# Minibinder edits against a Brevundimonas Arm DNA-binding domain-containing protein

The target was an Arm DNA-binding domain-containing protein from an unclassified Brevundimonas.

Target sequence: MNSLKPLSGQRIEISDAGCPGLALRASNKSIKVWLLRYRGHDRRHARHRLGEYPALTLKAARLEAGRLRELIANGGDPAHEKRQAKEQARQDAVATFGKLIEAYWTACETGEWQPKRKRKRATTLAYEKRLAERHIQPVLYDLPLTAIKRSTVKSLLREMVRKGITAQTNRVQAVIRQAYNFG

Starting binder sequence: MSREEAEEMWEELYEALEKEGDEGLDDDDLDAGIDIGEILMEDDDEDDAEFRKKVVERMKKLLAKRKARR

Modelled complex:
Amino acid sequence: MNSLKPLSGQRIEISDAGCPGLALRASNKSIKVWLLRYRGHDRRHARHRLGEYPALTLKAARLEAGRLRELIANGGDPAHEKRQAKEQARQDAVATFGKLIEAYWTACETGEWQPKRKRKRATTLAYEKRLAERHIQPVLYDLPLTAIKRSTVKSLLREMVRKGITAQTNRVQAVIRQAYNFG
Amino acid sequence: MSREEAEEMWEELYEALEKEGDEGLDDDDLDAGIDIGEILMEDDDEDDAEFRKKVVERMKKLLAKRKARR
Repeated sequence: MNSLKPLSGQRIEISDAGCPGLALRASNKSIKVWLLRYRGHDRRHARHRLGEYPALTLKAARLEAGRLRELIANGGDPAHEKRQAKEQARQDAVATFGKLIEAYWTACETGEWQPKRKRKRATTLAYEKRLAERHIQPVLYDLPLTAIKRSTVKSLLREMVRKGITAQTNRVQAVIRQAYNFG
Repeated sequence: MSREEAEEMWEELYEALEKEGDEGLDDDDLDAGIDIGEILMEDDDEDDAEFRKKVVERMKKLLAKRKARR
């Protein structure tokens, strides 16, 4: 296994004669990965990653492959279940405005969201969070995104003006708009 | 927000303006600086308030100039 090197720019998969569907994939970058090949629910060929060689040994790879083949024989589909879990987690993360704006803050902090091609300053982000806590959180955070209409936002801004909080109204509107642009 | 927190935020934005010039702060940075600066001016000594007012007015002029160009 350790002596196998693919041709330049190619990946090689070597099947294990002792375990149907089990293969070791190698690239010219020397990373070797155990895979289980199987036919998924859509009758397409699928590959499920088991782990990296040599941390996952051949014996351990055979055991896990056997377990997964039994799951598949009973109607399971590991790749489908992984995709479904990832999509559910994404949906759970943005179900309410509060979840949306928290995801927005996190993406700004990590740099994953840079609409102006530079990371938002930490000080500015902290200011926007405090503005949202004061004026947005009591009204919007628990609402489902589907319940928030343009009129909902307009009513929030008009109530701020009615209370005499006029200087921050445009800033609150901008924070809401930026969160929706992210989402 | 405590006065100490506001002063720290102000100092970071003011320092960025000094080091990076007019291009260092975007519109969101300017909005934050203006609001924080106005809050701090309410309790500033007369000399501190005058200096901070000049910086706040610089931020307001930058923001207005950028909006007029769009």

All structures here were modelled, and every effect on binding is a prediction drawn from them rather than a measurement.

## Trial 1: D31F

D31F, in the binder's second helix, was predicted to impair binding severely. D31 had rested against target R171, whereas the variant could not be placed reliably on the target. A bulky aromatic ring may have been hard to accommodate beside that arginine. The starting design remained the baseline.

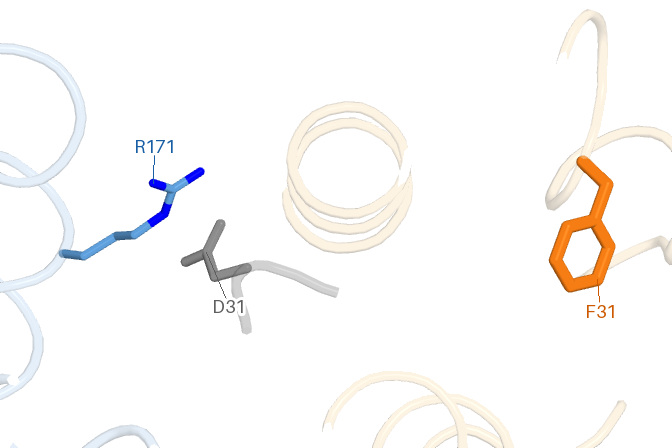
D31F laid onto the earlier design's pose beside target R171, with the old side chain gray, the new one orange and target residues blue. Only one of the repeated predictions is pictured each time, with dashes for its possible hydrogen bonds; the text goes by what most predictions agree on, which may be fewer bonds.

## Trial 2: W10F

The predicted effect of W10F, in the first helix, was positive. Neither ring made lasting contact with the target. Elsewhere, binder M1 came to lie against target Y127, and binder D35 lost its hydrogen bond to target Q168. The smaller ring may have altered how the binder's helices settled, though the contacts give no direct explanation. W10F entered the baseline.

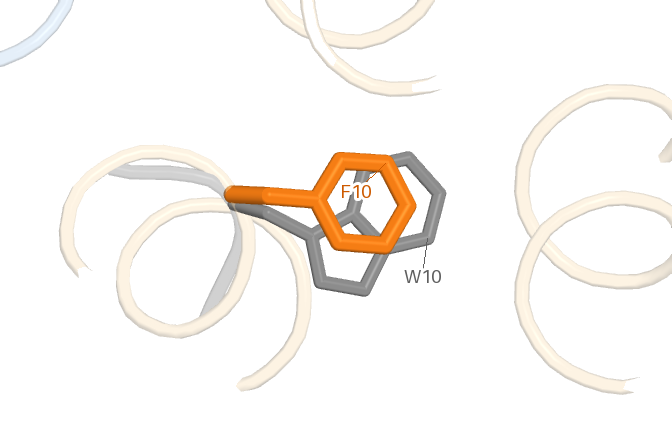
W10F, with no target residue near enough to be drawn.

## Trial 3: A32V

With A32V, in the second helix, the modelled interaction got stronger. Alanine had touched target Y127, and valine reached both Y127 and T124. Its additional methyl groups probably filled spare room between the tyrosine ring and the threonine. The edit was carried forward.

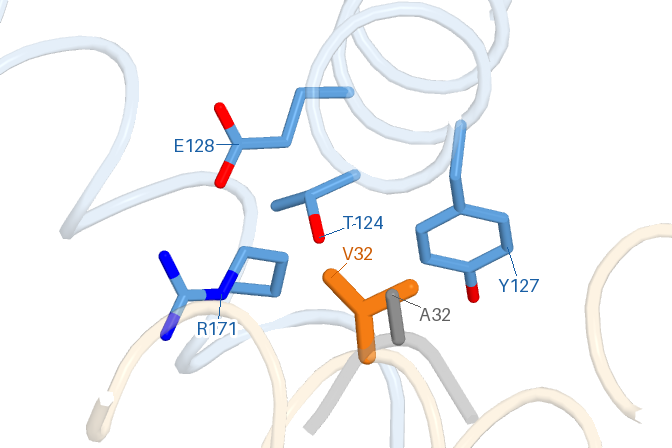
A32V with target T124, Y127, E128 and R171.

## Trial 4: G24S

G24S, in the loop between the first two helices, had a strongly negative predicted effect. The glycine backbone had hydrogen-bonded to target K118 and R121, but serine held no stable contact. The binder shifted, losing the hydrogen bond from its D28 to target Q178 and the contact from its D31 to target R171. Glycine can adopt backbone angles that are costly for other residues, and this loop may have depended on them. The baseline kept G24.

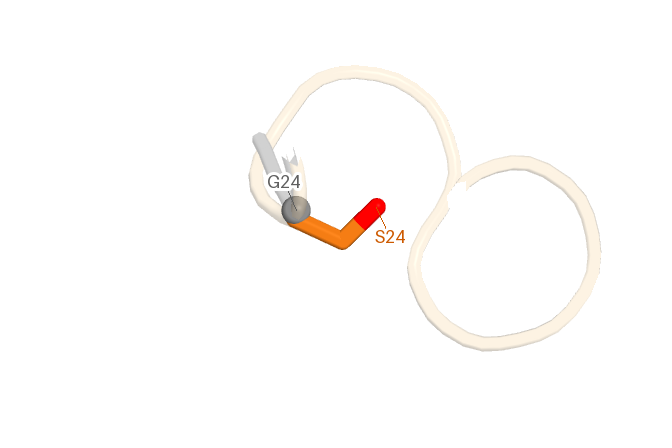
G24S, with the old binder laid onto the new pose and no target residue close enough to draw.

## Trial 5: D35M

D35M, in the second helix, left predicted binding about the same. Aspartate had lain against target Y127, and the longer methionine also reached Q168 and R171. The extra contact may have been offset by placing a nonpolar chain among polar groups. The edit was not retained.

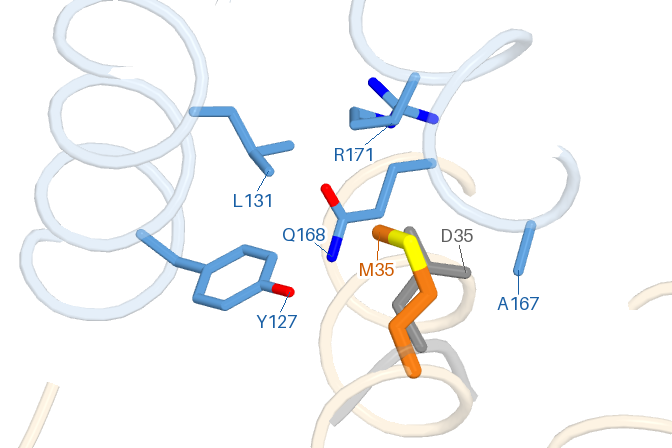
D35M with target Y127, L131, A167, Q168 and R171.

## Trial 6: L13Y/K65E

The modelled interaction was essentially unchanged by L13Y/K65E. In the first helix, L13 had touched target T123. Tyrosine kept that contact, reached R121 and hydrogen-bonded to T124, including its backbone. Position 65, in the third helix, stayed clear of the target.

Binder E12 gained a salt bridge to R121 and packing against T123, and binder D28 moved against target K120. However, binder E20 and L25 lost hold of R121, and binder M9 left target A126. The gains and losses may have cancelled, and the baseline stayed as it was.

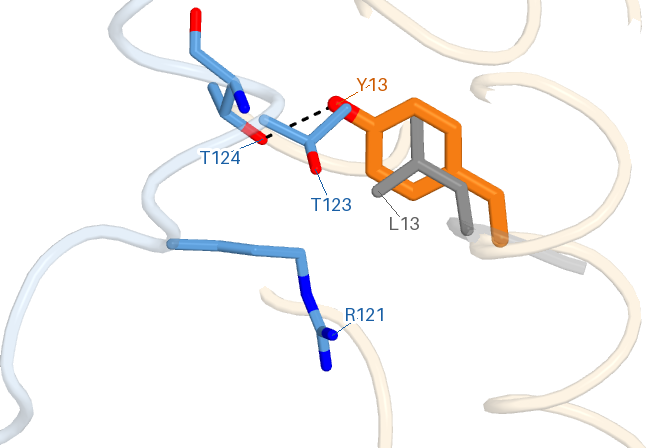
L13Y with target R121, T123 and T124.

## Trial 7: L13Y/D31A

L13Y/D31A also had a neutral predicted effect. Y13 made the same contacts as in trial 6, with the same changes at binder M9, E12, E20 and L25, suggesting that tyrosine caused that exchange. Binder D31 had by now formed a salt bridge with target R171, which alanine only grazed. Neither edit was adopted from this trial.

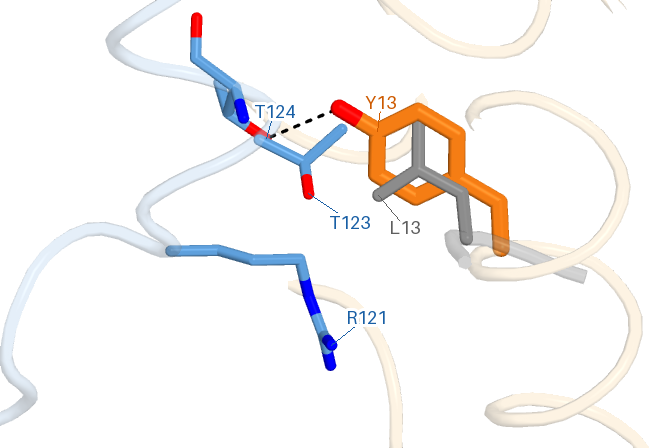
L13Y with target R121, T123 and T124.

## Trial 8: M9R

M9R, in the first helix, was predicted to impair binding greatly. Methionine had nestled against target T123, A126 and Y127, and with arginine the model found no dependable arrangement for the complex. A positive charge was probably ill suited to this largely nonpolar patch, especially with target R130 nearby. M9 stayed.

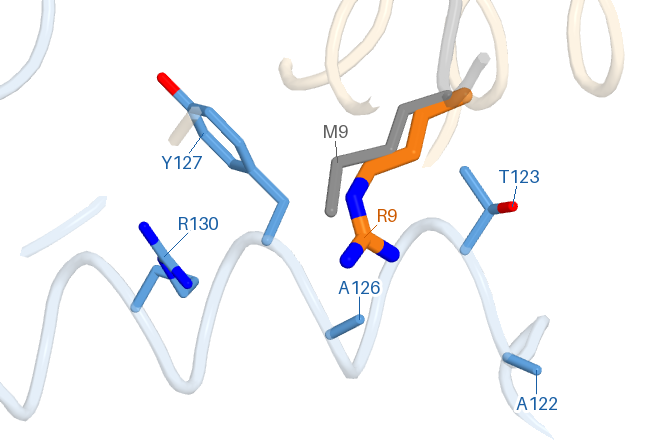
M9R with target A122, T123, A126, Y127 and R130.

## Trial 9: D31A/R66I

D31A/R66I was predicted to improve binding. Alanine again gave up the salt bridge to target R171, while position 66, in the third helix, had no lasting target contact before or after. New salt bridges joined binder D27 to target K116 and binder D29 to target K118, although binder D28 no longer packed against R171.

The acidic stretch may have settled more favorably against the target's lysine-rich loop. Neither edit was tested alone, and D31A had brought no gain alongside L13Y, so the credit cannot be assigned. Both joined the baseline.

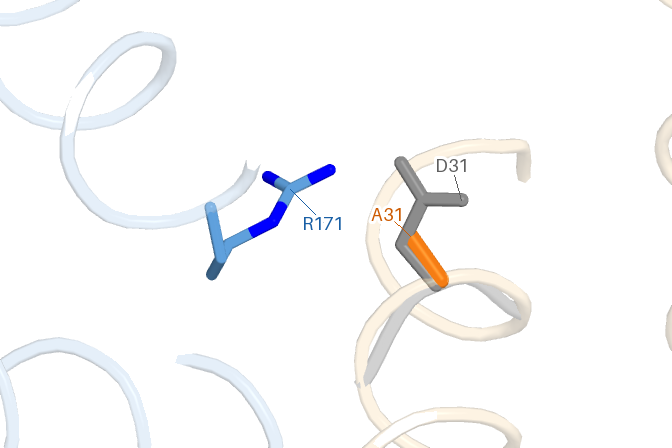
D31A with target R171.

## Trial 10: E5Q/L13Q

The modelled interaction became much weaker with E5Q/L13Q, both in the first helix. E5 had formed a salt bridge with target R130, which neutral glutamine scarcely contacted. Q13 traded leucine's nonpolar contact with target T123 for a hydrogen bond to T124, and binder D28 gained contact with target K120. Losing the charge pair, the leucine packing or both could account for the decline. The pair was discarded.

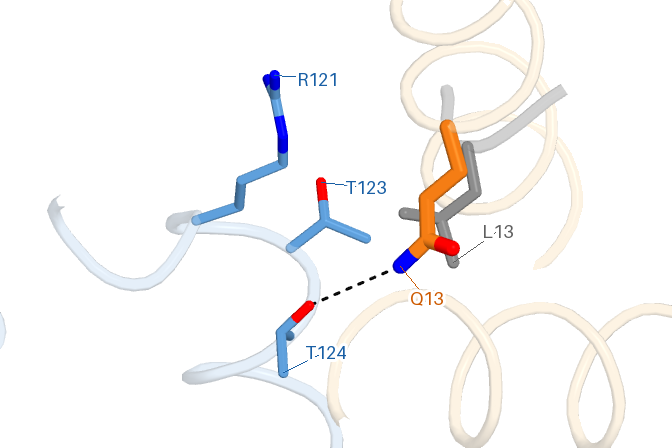
L13Q with target R121, T123 and T124.

## Trial 11: M9I

For M9I, the predicted effect was sharply negative. Where methionine had covered target T123, A126 and Y127, isoleucine only brushed T123 and Y127. Binder E12 still touched T123 but lost its hydrogen bond, binder L13 left T123, and binder D26 left target K118. Taken with M9R, this suggests that the site needed a side chain that was long and flexible as well as nonpolar. The baseline was unchanged.

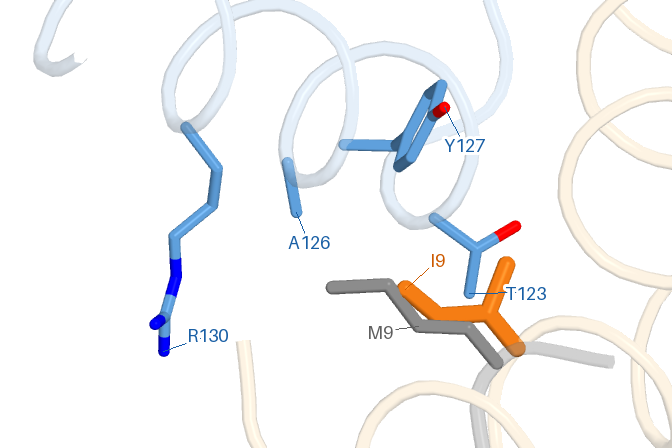
M9I with target T123, A126, Y127 and R130.

## Trial 12: V32L

V32L weakened the modelled interaction considerably. Leucine kept valine's contacts with target T124 and Y127 and added T123, while binder A31 came against target R171. But binder M9 lost target A126, binder L13 lost T123, and binder D26 moved from target K118 to K116. Alanine had apparently underfilled this space, whereas leucine seemed large enough to push the first helix out of place. Valine was kept.

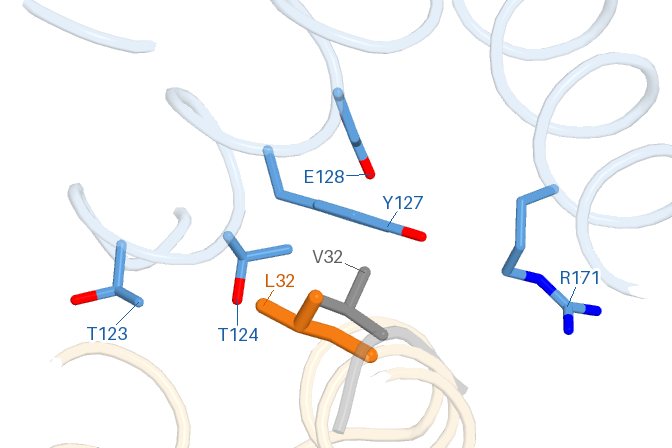
V32L with target T123, T124, Y127, E128 and R171.

## Trial 13: E5D

E5D was predicted to make little difference to binding. The shorter aspartate preserved the salt bridge to target R130 and also lay against it. Binder D26 gained contact with target K116, while binder D29 lost its bridge to target K118. Either acid appeared able to serve R130, and the baseline retained E5.

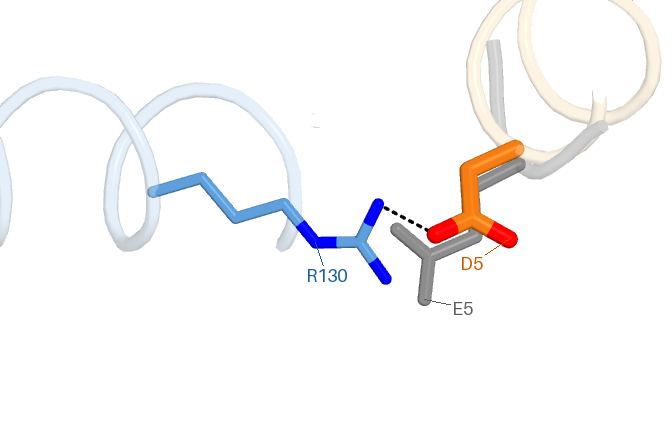
E5D with target R130.

## Trial 14: D22E

The predicted effect of D22E, in the loop after the first helix, was negligible. Neither residue engaged the target consistently, so lengthening the side chain while keeping its charge probably left the interface undisturbed. The edit was not carried forward.

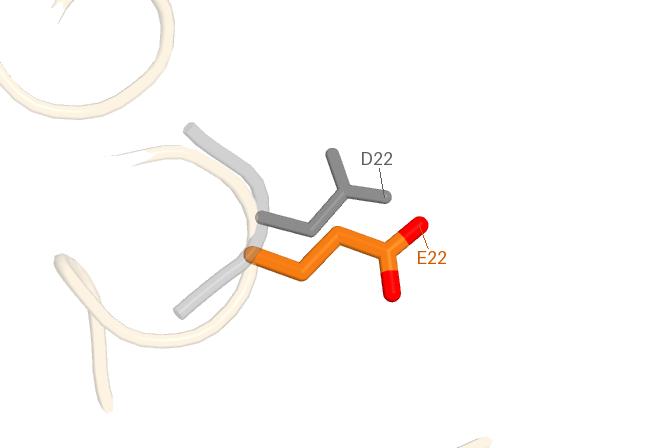
D22E, with no target residue within drawing range.

## Trial 15: D29E

D29E, early in the second helix, was predicted to impair binding drastically. D29 had formed salt bridges with target K118 and R121, lain against R121 and hydrogen-bonded to T124. The glutamate variant yielded no trustworthy binding position. Because the charge was the same, the likely cause was an extra methylene carrying the carboxylate out of register with its partners. D29 remained.

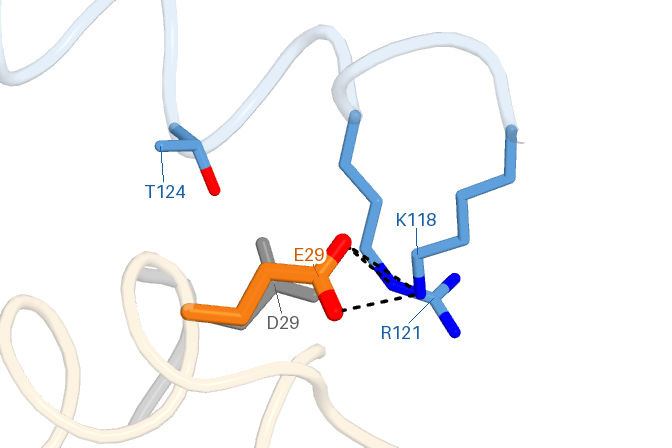
D29E with target K118, R121 and T124.

## Trial 16: I39M

With I39M, further along the second helix, the modelled interaction held roughly level. Isoleucine had touched target Q168, and methionine made no persistent contact. Binder D28 gained contact with target K120, while binder D26 and D29 lost their links to target K118. The Q168 contact therefore seemed to contribute little. The baseline kept I39.

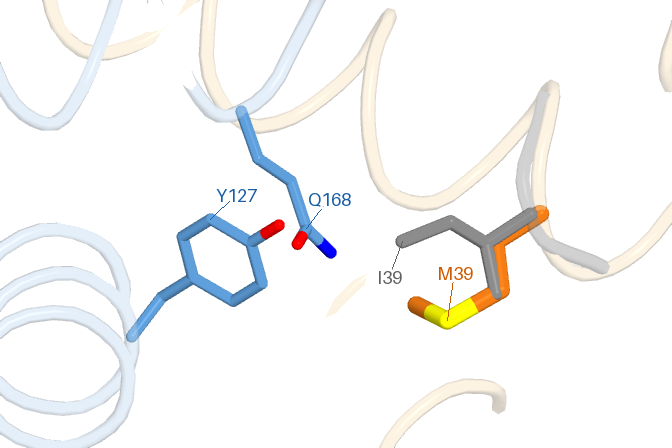
I39M with target Y127 and Q168.

## The final design

The best design was the baseline set in trial 9, carrying W10F/D31A/A32V/R66I. Its predicted binding was far stronger than that of the starting design, and its interface was modelled with confidence.

Final binder sequence: MSREEAEEMFEELYEALEKEGDEGLDDDDLAVGIDIGEILMEDDDEDDAEFRKKVVERMKKLLAKIKARR

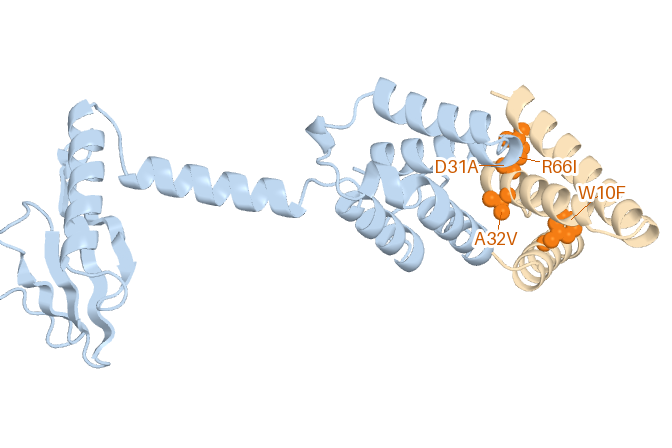
The whole final complex, with the target pale blue, the binder pale orange and side chains that differ from the start shown as orange spheres.

## What the target wants from a binder

The predictions favored closely fitted nonpolar side chains against the target helix bearing T123, T124, A126 and Y127. Binder position 9 did best with methionine, and position 32 with valine rather than alanine or leucine. Binder L13 covered T123, while M1, D35 and I36 surrounded Y127. Phenylalanine was preferred to tryptophan at binder position 10, apparently through an indirect effect.

They also favored acidic partners for the target's basic residues. In the final model, binder E20 paired with R121, D27 with K116, and D28 with K116, K120 and R171, despite lying near target E128. Binder D29, linking K118, R121 and T124, appeared to need aspartate's exact length, and the loop before it was best served by G24, whose backbone bonded to K118 and R121. Either acid at binder position 5 suited target R130.

The models argued against a positive charge or isoleucine at binder position 9, phenylalanine at 31 where alanine was tolerated, leucine at 32, serine at 24, glutamate at 29, and glutamines at 5 and 13 together. Wider contact through Y13 or M35 brought no predicted gain, so the predictions favored side chains that filled the available space without displacing their neighbours.